# Swapping residues in a nanobody against glutaminase

The target is glutaminase from Microbacteriaceae, possibly a single domain of it.

Target sequence: MNDPVAGIREMLSRAVVVLDHAGARDEAIARFVSPRRRLGFTRPAVMLPLGRVWRLGVLLLERDATVYATGSITRVTEPVRPNYQSLSAEQRRGYRAAAFKGGFAQGETVNFDATVIELDATQLRSSRGPLFLRGDSALVRWSRSAPDDDATDLESYLSDRVSLLVNPPEGA

Starting nanobody, numbered sequentially along the chain: QVQLQESGGGLVQAGGSLRLSCAASGNTSDLLQMGWYRQAPGKEREFVAAIVFKTITIYADSVKGRFTISRDNAKNTVYLQMNSLKPEDTAVYYCASGGPDYWGQGTQVTVSS

Predicted complex (target, then binder):
Amino acid sequence: MNDPVAGIREMLSRAVVVLDHAGARDEAIARFVSPRRRLGFTRPAVMLPLGRVWRLGVLLLERDATVYATGSITRVTEPVRPNYQSLSAEQRRGYRAAAFKGGFAQGETVNFDATVIELDATQLRSSRGPLFLRGDSALVRWSRSAPDDDATDLESYLSDRVSLLVNPPEGA
Amino acid sequence: QVQLQESGGGLVQAGGSLRLSCAASGNTSDLLQMGWYRQAPGKEREFVAAIVFKTITIYADSVKGRFTISRDNAKNTVYLQMNSLKPEDTAVYYCASGGPDYWGQGTQVTVSS
Repeated sequence: MNDPVAGIREMLSRAVVVLDHAGARDEAIARFVSPRRRLGFTRPAVMLPLGRVWRLGVLLLERDATVYATGSITRVTEPVRPNYQSLSAEQRRGYRAAAFKGGFAQGETVNFDATVIELDATQLRSSRGPLFLRGDSALVRWSRSAPDDDATDLESYLSDRVSLLVNPPEGA
Repeated sequence: QVQLQESGGGLVQAGGSLRLSCAASGNTSDLLQMGWYRQAPGKEREFVAAIVFKTITIYADSVKGRFTISRDNAKNTVYLQMNSLKPEDTAVYYCASGGPDYWGQGTQVTVSS
């Protein structure tokens, strides 16, 4: 009688309809390809484009209603001459340069290392990712460190996140 | 199963106002999106307004600023407040839910000049 996966698909479909109708700002999704050394030279890292998604906090949503766990993000900037920086700053600069080499627009946000969430009841009931089932209820872990007792129901989560994209706060 | 019952249609002078109501019952997932469509004689049914996830409103360009959709979640009832009505708003107005998959029987709105 109740099919919680069908319920999830319906919620995601309604989110797509609202976001598409509103012309909500989407972002790039890409695959990060690490630098590789080849005979005599190094291939630089690059972000290969995969498509467009709406970023809904810990979830990414495609127009065909495919949903991902949000991975990492970077913004496209032209490479600059580095000054001394921490190791984490060097990594972030590398991701930005890879996004630039991937041909994305200057200043554009690129999502990468995102993983598709399979909408399967058994997998969702055992999931440690952002979307999971407790019984027949769909829930979201809104941060990686949040305990499961703090999880938010998917309908409320989508309502809040979609609303932010459709009616962004002033100055955002 | 979803049941939708419209009310509030009628005859009104141009520039006037009218409020439509739609009482709904059914499966919660089927009521995530509720809204209004309209059909004038000889024309295709067109979108007017919708409320999604109980809170997010969307409007056809032709009614923005004049029509307001709202929802009483306790009663599962959706309202369409129609202000500054024009003769071209004359149509049968249908409440709808789902993608939409479910429709009411419609209520006539006639705007006279």

Every structure and effect below is a computed prediction that no experiment has confirmed.

## L31->R, Q33->E, T55->S and I58->L

Q: In which direction do L31->R, Q33->E, T55->S and I58->L shift affinity for the target?

A: Downward; predicted affinity drops sharply. In the starting binder, Q33 hydrogen-bonds to target R14, T55 hydrogen-bonds to target S159, and I58 rests against target H21, while L31 has no steady partner. A glutamate near an arginine looks attractive, but the mutant cannot be placed reliably on the target, so the cause is unclear. The starting design remains the parent sequence, on which the next mutant is built.

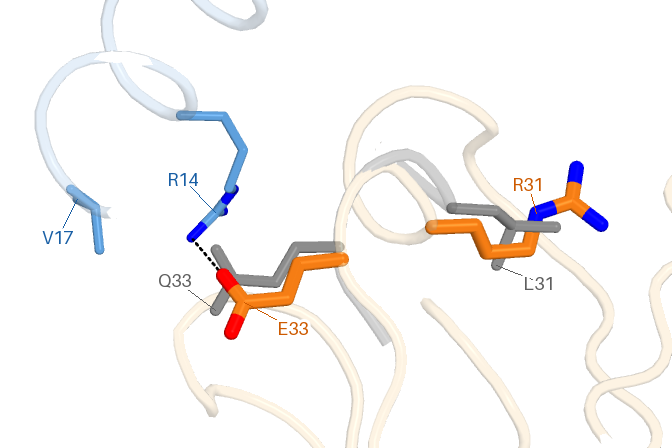
Q33->E and L31->R near target R14 and V17, with old side chains gray, new ones orange and target residues blue. Each close-up shows one of several predicted models, with close polar atoms joined by dashes; the text goes by what most predictions agree on, which may be fewer bonds.

## S29->L and G98->R

Q: Does the nanobody bind better with S29->L and G98->R?

A: Yes, it is predicted to bind better. In CDR1, S29 only grazes target E10, whereas leucine lies against target G7 and M11. In CDR3, G98's backbone hydrogen bond to target R14 gives way to an arginine salt bridge with target E10. Nonpolar burial and charge pairing may both help, and both swaps enter the parent sequence.

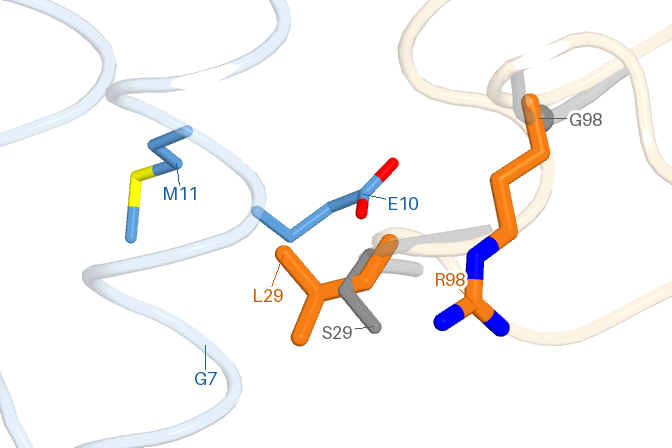
S29->L and G98->R with target G7, E10 and M11.

## Y59->L and R98->D

Q: What do Y59->L and R98->D do to the strength of the complex?

A: They are predicted to weaken it greatly, leaving no trustworthy binding arrangement. Binder Y59 hardly meets target H21, but R98 pairs with target E10. Aspartate would put one negative charge beside another, making it the likelier culprit. The parent sequence stays.

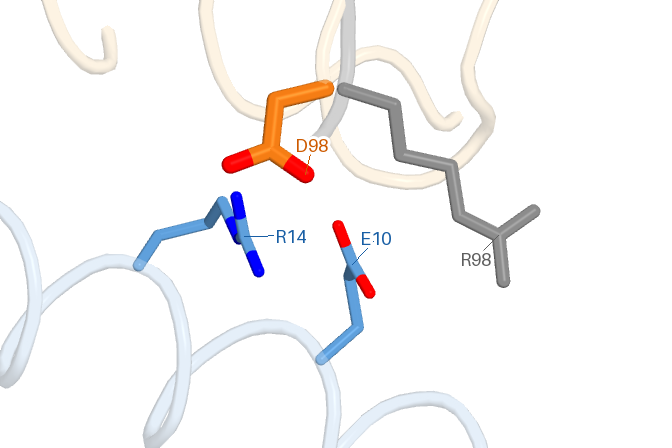
R98->D overlaid on the parent sequence's pose, with target E10 and R14.

## L29->S, D30->S, Q33->M and I56->V

Q: Relative to the parent sequence, would L29->S, D30->S, Q33->M and I56->V be expected to raise or lower binding?

A: Lower it, and by a lot in the prediction. The swaps alter L29 against target G7 and M11, Q33 at target R14, and I56 against target S159, V162 and S163. Binder D30 has no lasting contact. Without a dependable structure for the mutant, blame cannot be assigned, and all four are set aside.

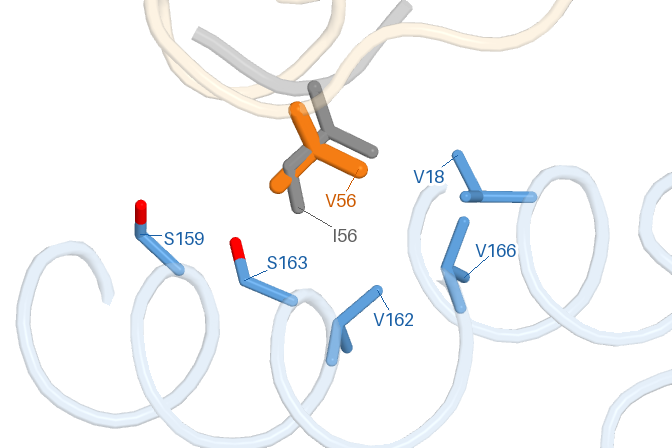
I56->V with target V18, S159, V162, S163 and V166.

## F53->M and I58->L

Q: What are F53->M and I58->L likely to do to binding?

A: They are expected to diminish it severely. In CDR2, F53 nestles among the target's helical residues M11, R14, A15, L158 and S159, while I58 meets target V18 and H21. Flexible methionine may fill the ring's space poorly, though the mutant's placement is too uncertain to show this. Neither swap is kept.

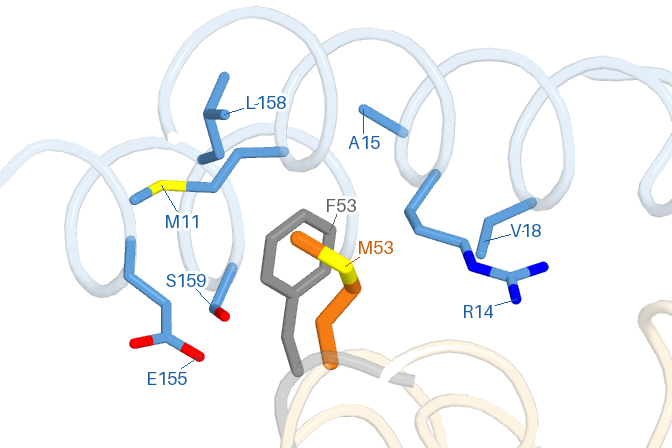
F53->M with target residues including M11, R14, A15 and L158.

## F53->L, I58->V, Y59->R and R98->K

Q: Which way do F53->L, I58->V, Y59->R and R98->K shift affinity?

A: Downward; predicted affinity drops. Binder L53 still meets target M11, R14 and A15, adding E155 and a backbone hydrogen bond to S159, but it no longer reaches target L158. The shorter V58 keeps target H21 and loses V18. Binder K98 only brushes target E10, and R59 finds no steady partner.

Elsewhere, binder K54 gains a salt bridge with target D153, but the gains apparently fail to offset the lost packing and charge pair. The parent sequence stands.

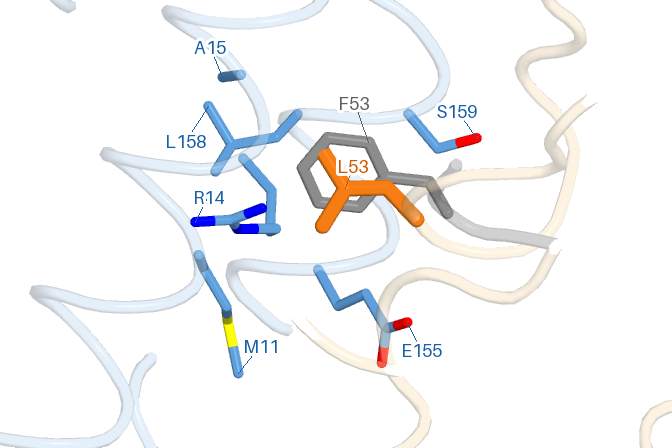
F53->L with target M11, R14, A15, E155, L158 and S159.

## F53->S and I58->M

Q: Does the nanobody bind better with F53->S and I58->M?

A: No, predicted binding is far worse, and no convincing complex emerges. Small, polar serine probably leaves the space around target M11, A15 and L158 unfilled. Methionine may also disturb I58's fit against target V18 and H21. This mutant is dropped.

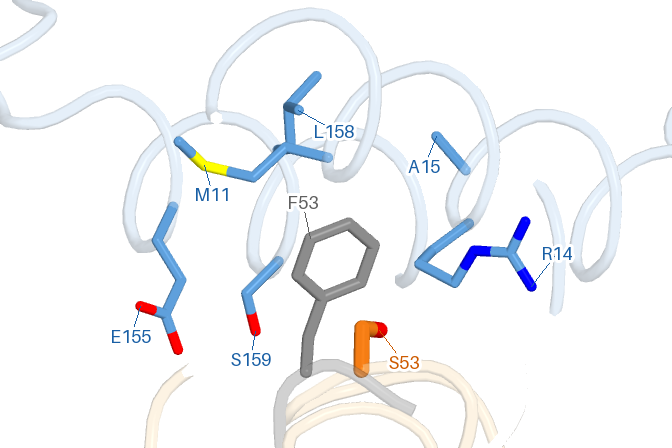
F53->S overlaid on the parent sequence's pose, with target residues including M11, A15 and L158.

## T28->R, F53->M, Y59->H and R98->Q

Q: What do T28->R, F53->M, Y59->H and R98->Q do to the strength of the complex?

A: They weaken the modelled complex drastically and leave its geometry uncertain. Binder T28 and Y59 only skim target E155 and H21, respectively. Suspicion therefore falls on losing the F53 ring and the R98 charge that complements target E10. The parent sequence is unchanged.

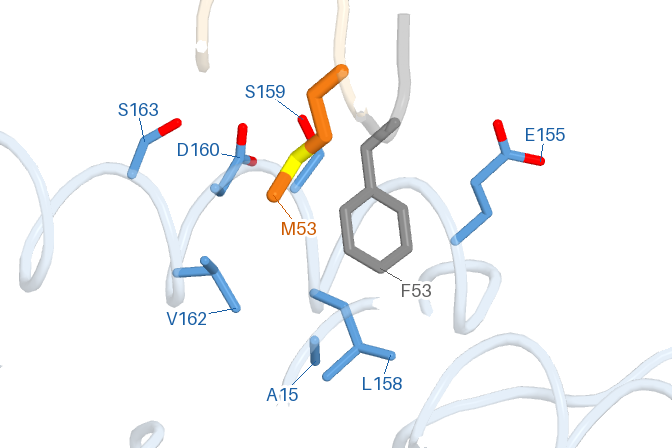
F53->M overlaid on the parent sequence's pose, with target residues including A15, E155, L158 and S159.

## L32->F, Q33->M, T55->S and I56->V

Q: Would L32->F, Q33->M, T55->S and I56->V be expected to raise or lower binding?

A: Raise it, according to the prediction. Binder F32 retains target M11 and E155 while trading R14 for E10. Binder M33 gives up glutamine's hydrogen bond and lies along target R14 and V17, a reminder that arginine's stem offers a nonpolar surface. Binder S55 loses the hydrogen bond to target S159, while V56 preserves isoleucine's contacts.

Elsewhere, binder K54 gains a hydrogen bond to target S156, and L29 leaves target G7. Better CDR1 packing is a plausible explanation, but no swap is tested alone. All four join the parent sequence.

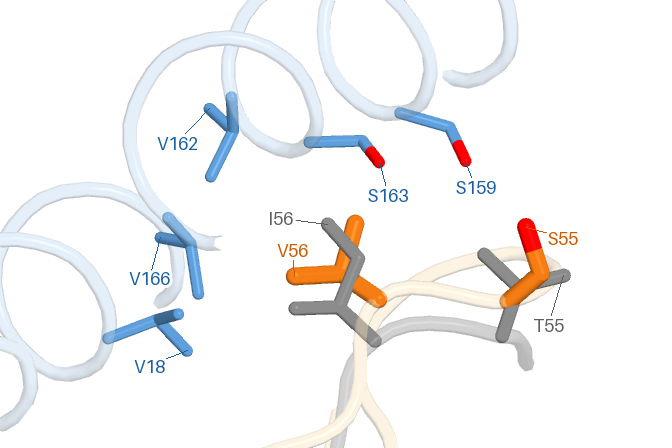
I56->V and T55->S with target V18, S159, V162, S163 and V166.

## F32->W and M33->Y

Q: What are F32->W and M33->Y likely to do to binding?

A: Diminish it steeply, the prediction says. Binder F32 already sits against target E10, M11 and E155, and M33 against target R14 and V17. Two bulkier neighbors may overcrowd this helical surface, although there is no reliable mutant structure to check. Both swaps are discarded.

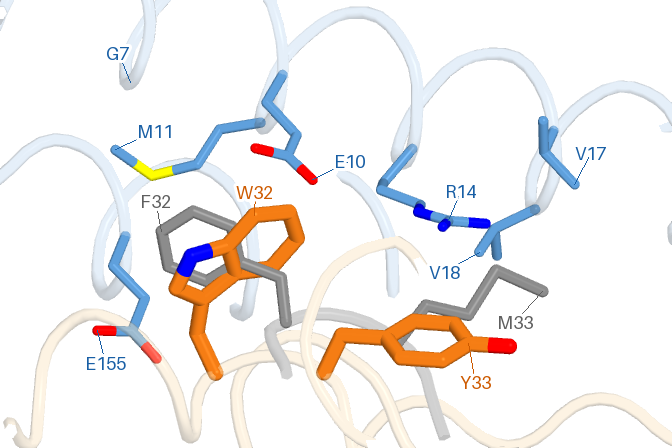
F32->W and M33->Y with target residues including E10, M11, R14, V17 and E155.

## T28->W and G99->Y

Q: In which direction do T28->W and G99->Y move affinity?

A: Downward; computed affinity falls a long way, with no settled binding position. Binder T28 has no regular partner, and G99 just brushes target R14, so lost contacts do not explain this. The rings may lack room, or CDR3 may need glycine's backbone freedom. The parent sequence stays.

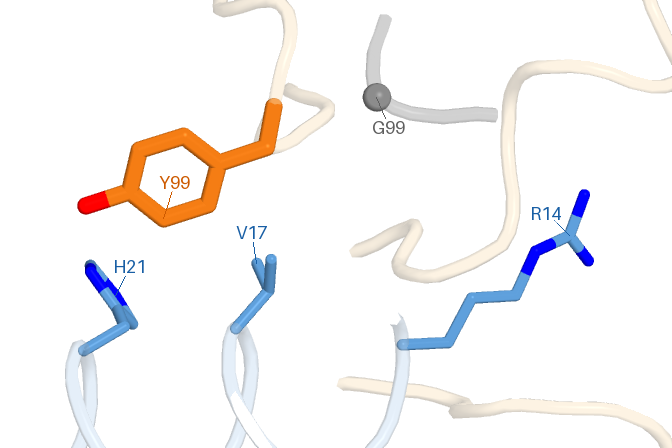
G99->Y with target R14, V17 and H21.

## D30->S and P100->G

Q: Does the nanobody bind better with D30->S and P100->G?

A: Yes, modelled binding improves, and both swaps are carried forward. Neither position holds a steady target contact before or after, so the effect may come from the loops resettling. Binder L29 shifts from target E10 to A6 and G7, and I58 picks up target V18.

D30->S, Q33->M and I56->V have now all appeared in favored mutants. That points to L29->S as the trouble in the earlier mutant combining all four, though the surrounding sequence differs.

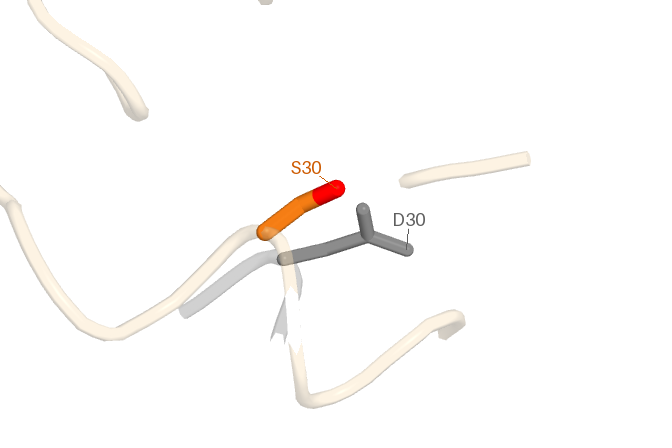
D30->S, with no target residue near enough to draw.

## F53->Y and V56->Q

Q: What do F53->Y and V56->Q do to the strength of the complex?

A: They are expected to weaken it greatly, and the mutant has no credible placement. Binder F53 contacts target M11, A15 and L158, among others, while V56 lies against target S159, V162, S163 and V166. Both swaps bring polar groups to largely nonpolar patches, where shedding water may be costly. Neither is retained.

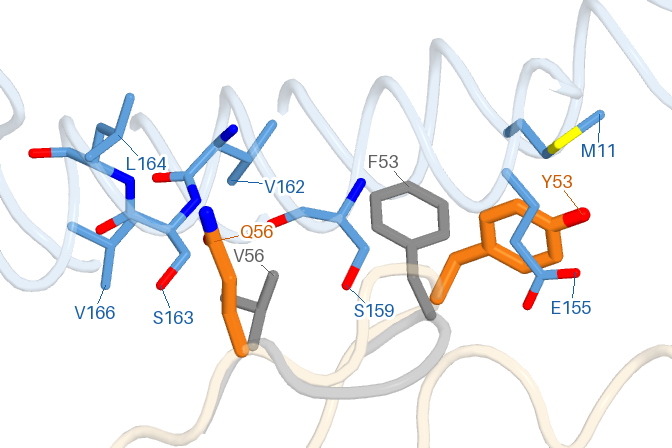
F53->Y and V56->Q overlaid on the parent sequence's pose, with target residues including M11, S159, V162 and V166.

## S55->H

Q: Relative to the parent sequence, would S55->H raise or lower binding?

A: It is predicted to raise it. In the current parent sequence, S55 makes side-chain and backbone hydrogen bonds with target S159. Histidine keeps both, adds one to target D160, and rests against both residues. This lone swap earns the credit, probably because its polar ring reaches an acidic partner that serine cannot. H55 enters the parent sequence.

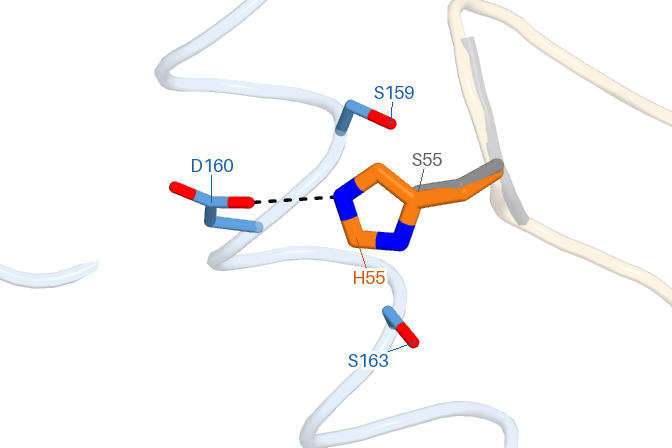
S55->H with target S159, D160 and S163.

## L29->P and R98->S

Q: What are L29->P and R98->S likely to do to binding?

A: They diminish predicted binding sharply. Proline loses L29's hold on target A6 and G7. Binder S98 hydrogen-bonds to target E10 in place of the salt bridge and adds a backbone hydrogen bond with target R14. Farther away, binder V56 loses target V166, and T57 loses its backbone hydrogen bond with target N167.

Serine does remove a positive charge close to target R14, but that relief appears too small to cover the losses. The parent sequence stands.

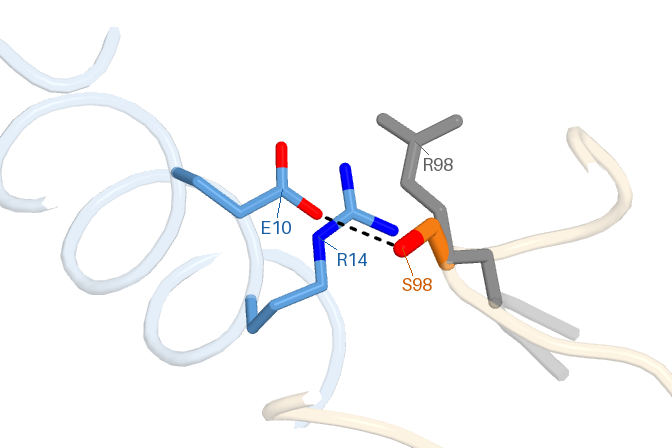
R98->S with target E10 and R14.

## M33->Q and F53->L

Q: Which way do M33->Q and F53->L shift affinity?

A: Downward; predicted affinity plunges, and the binding geometry is unresolved. Glutamine may give up M33's nonpolar fit along target R14 and V17, while leucine offers less surface than F53 to target M11, A15 and L158. Either could contribute, and neither is kept.

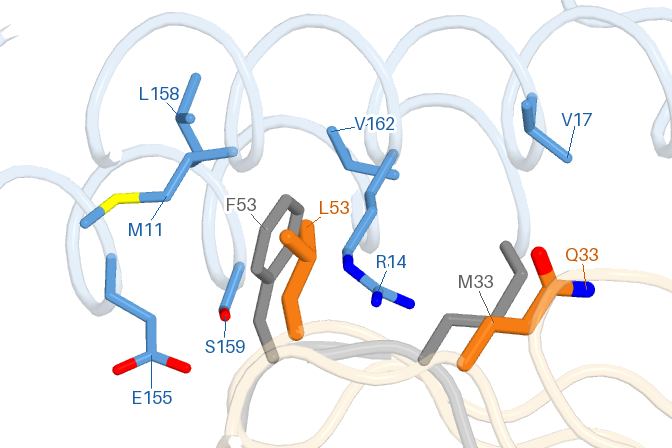
F53->L and M33->Q with target residues including M11, R14, V17 and L158.

## The resulting design

The best design is the S55->H mutant, which is predicted to bind far better than the start. It carries S29->L, D30->S, L32->F, Q33->M, T55->H (by way of serine), I56->V, G98->R and P100->G.

Final sequence: QVQLQESGGGLVQAGGSLRLSCAASGNTLSLFMMGWYRQAPGKEREFVAAIVFKHVTIYADSVKGRFTISRDNAKNTVYLQMNSLKPEDTAVYYCASRGGDYWGQGTQVTVSS

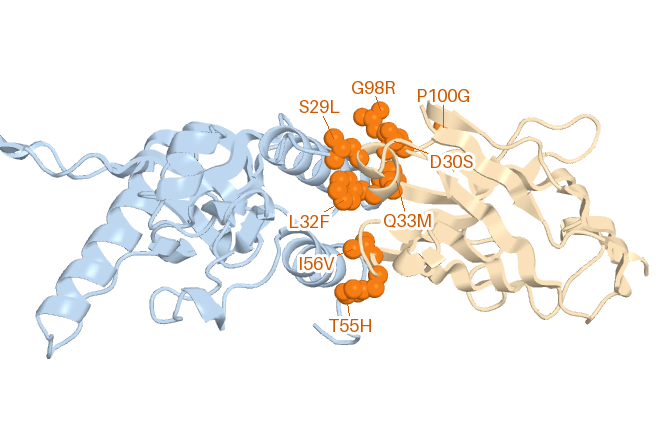
The whole final complex, with the target pale blue, the binder pale orange and side chains that differ from the start as orange spheres.

## What this target wants from a binder

The predictions favor nonpolar packing across the target's helices, centered on binder F53 against target M11, R14, A15 and L158. Around it, they favor leucine at binder position 29, phenylalanine at 32, methionine at 33, and branched aliphatic side chains at 56 and 58.

At the polar edges, they favor binder R98 opposite target E10, H55 opposite target S159 and D160, and K54 beside target S156. Small residues at binder positions 30 and 100 may help indirectly.

Every mutant replacing F53, I58 or R98 fares worse, even with a similar side chain, although each also carries other swaps. With the same caveat, the predictions argue against extra bulk at binder positions 32 and 33, large rings at 28 and 99, glutamine at 56, and serine or proline at 29.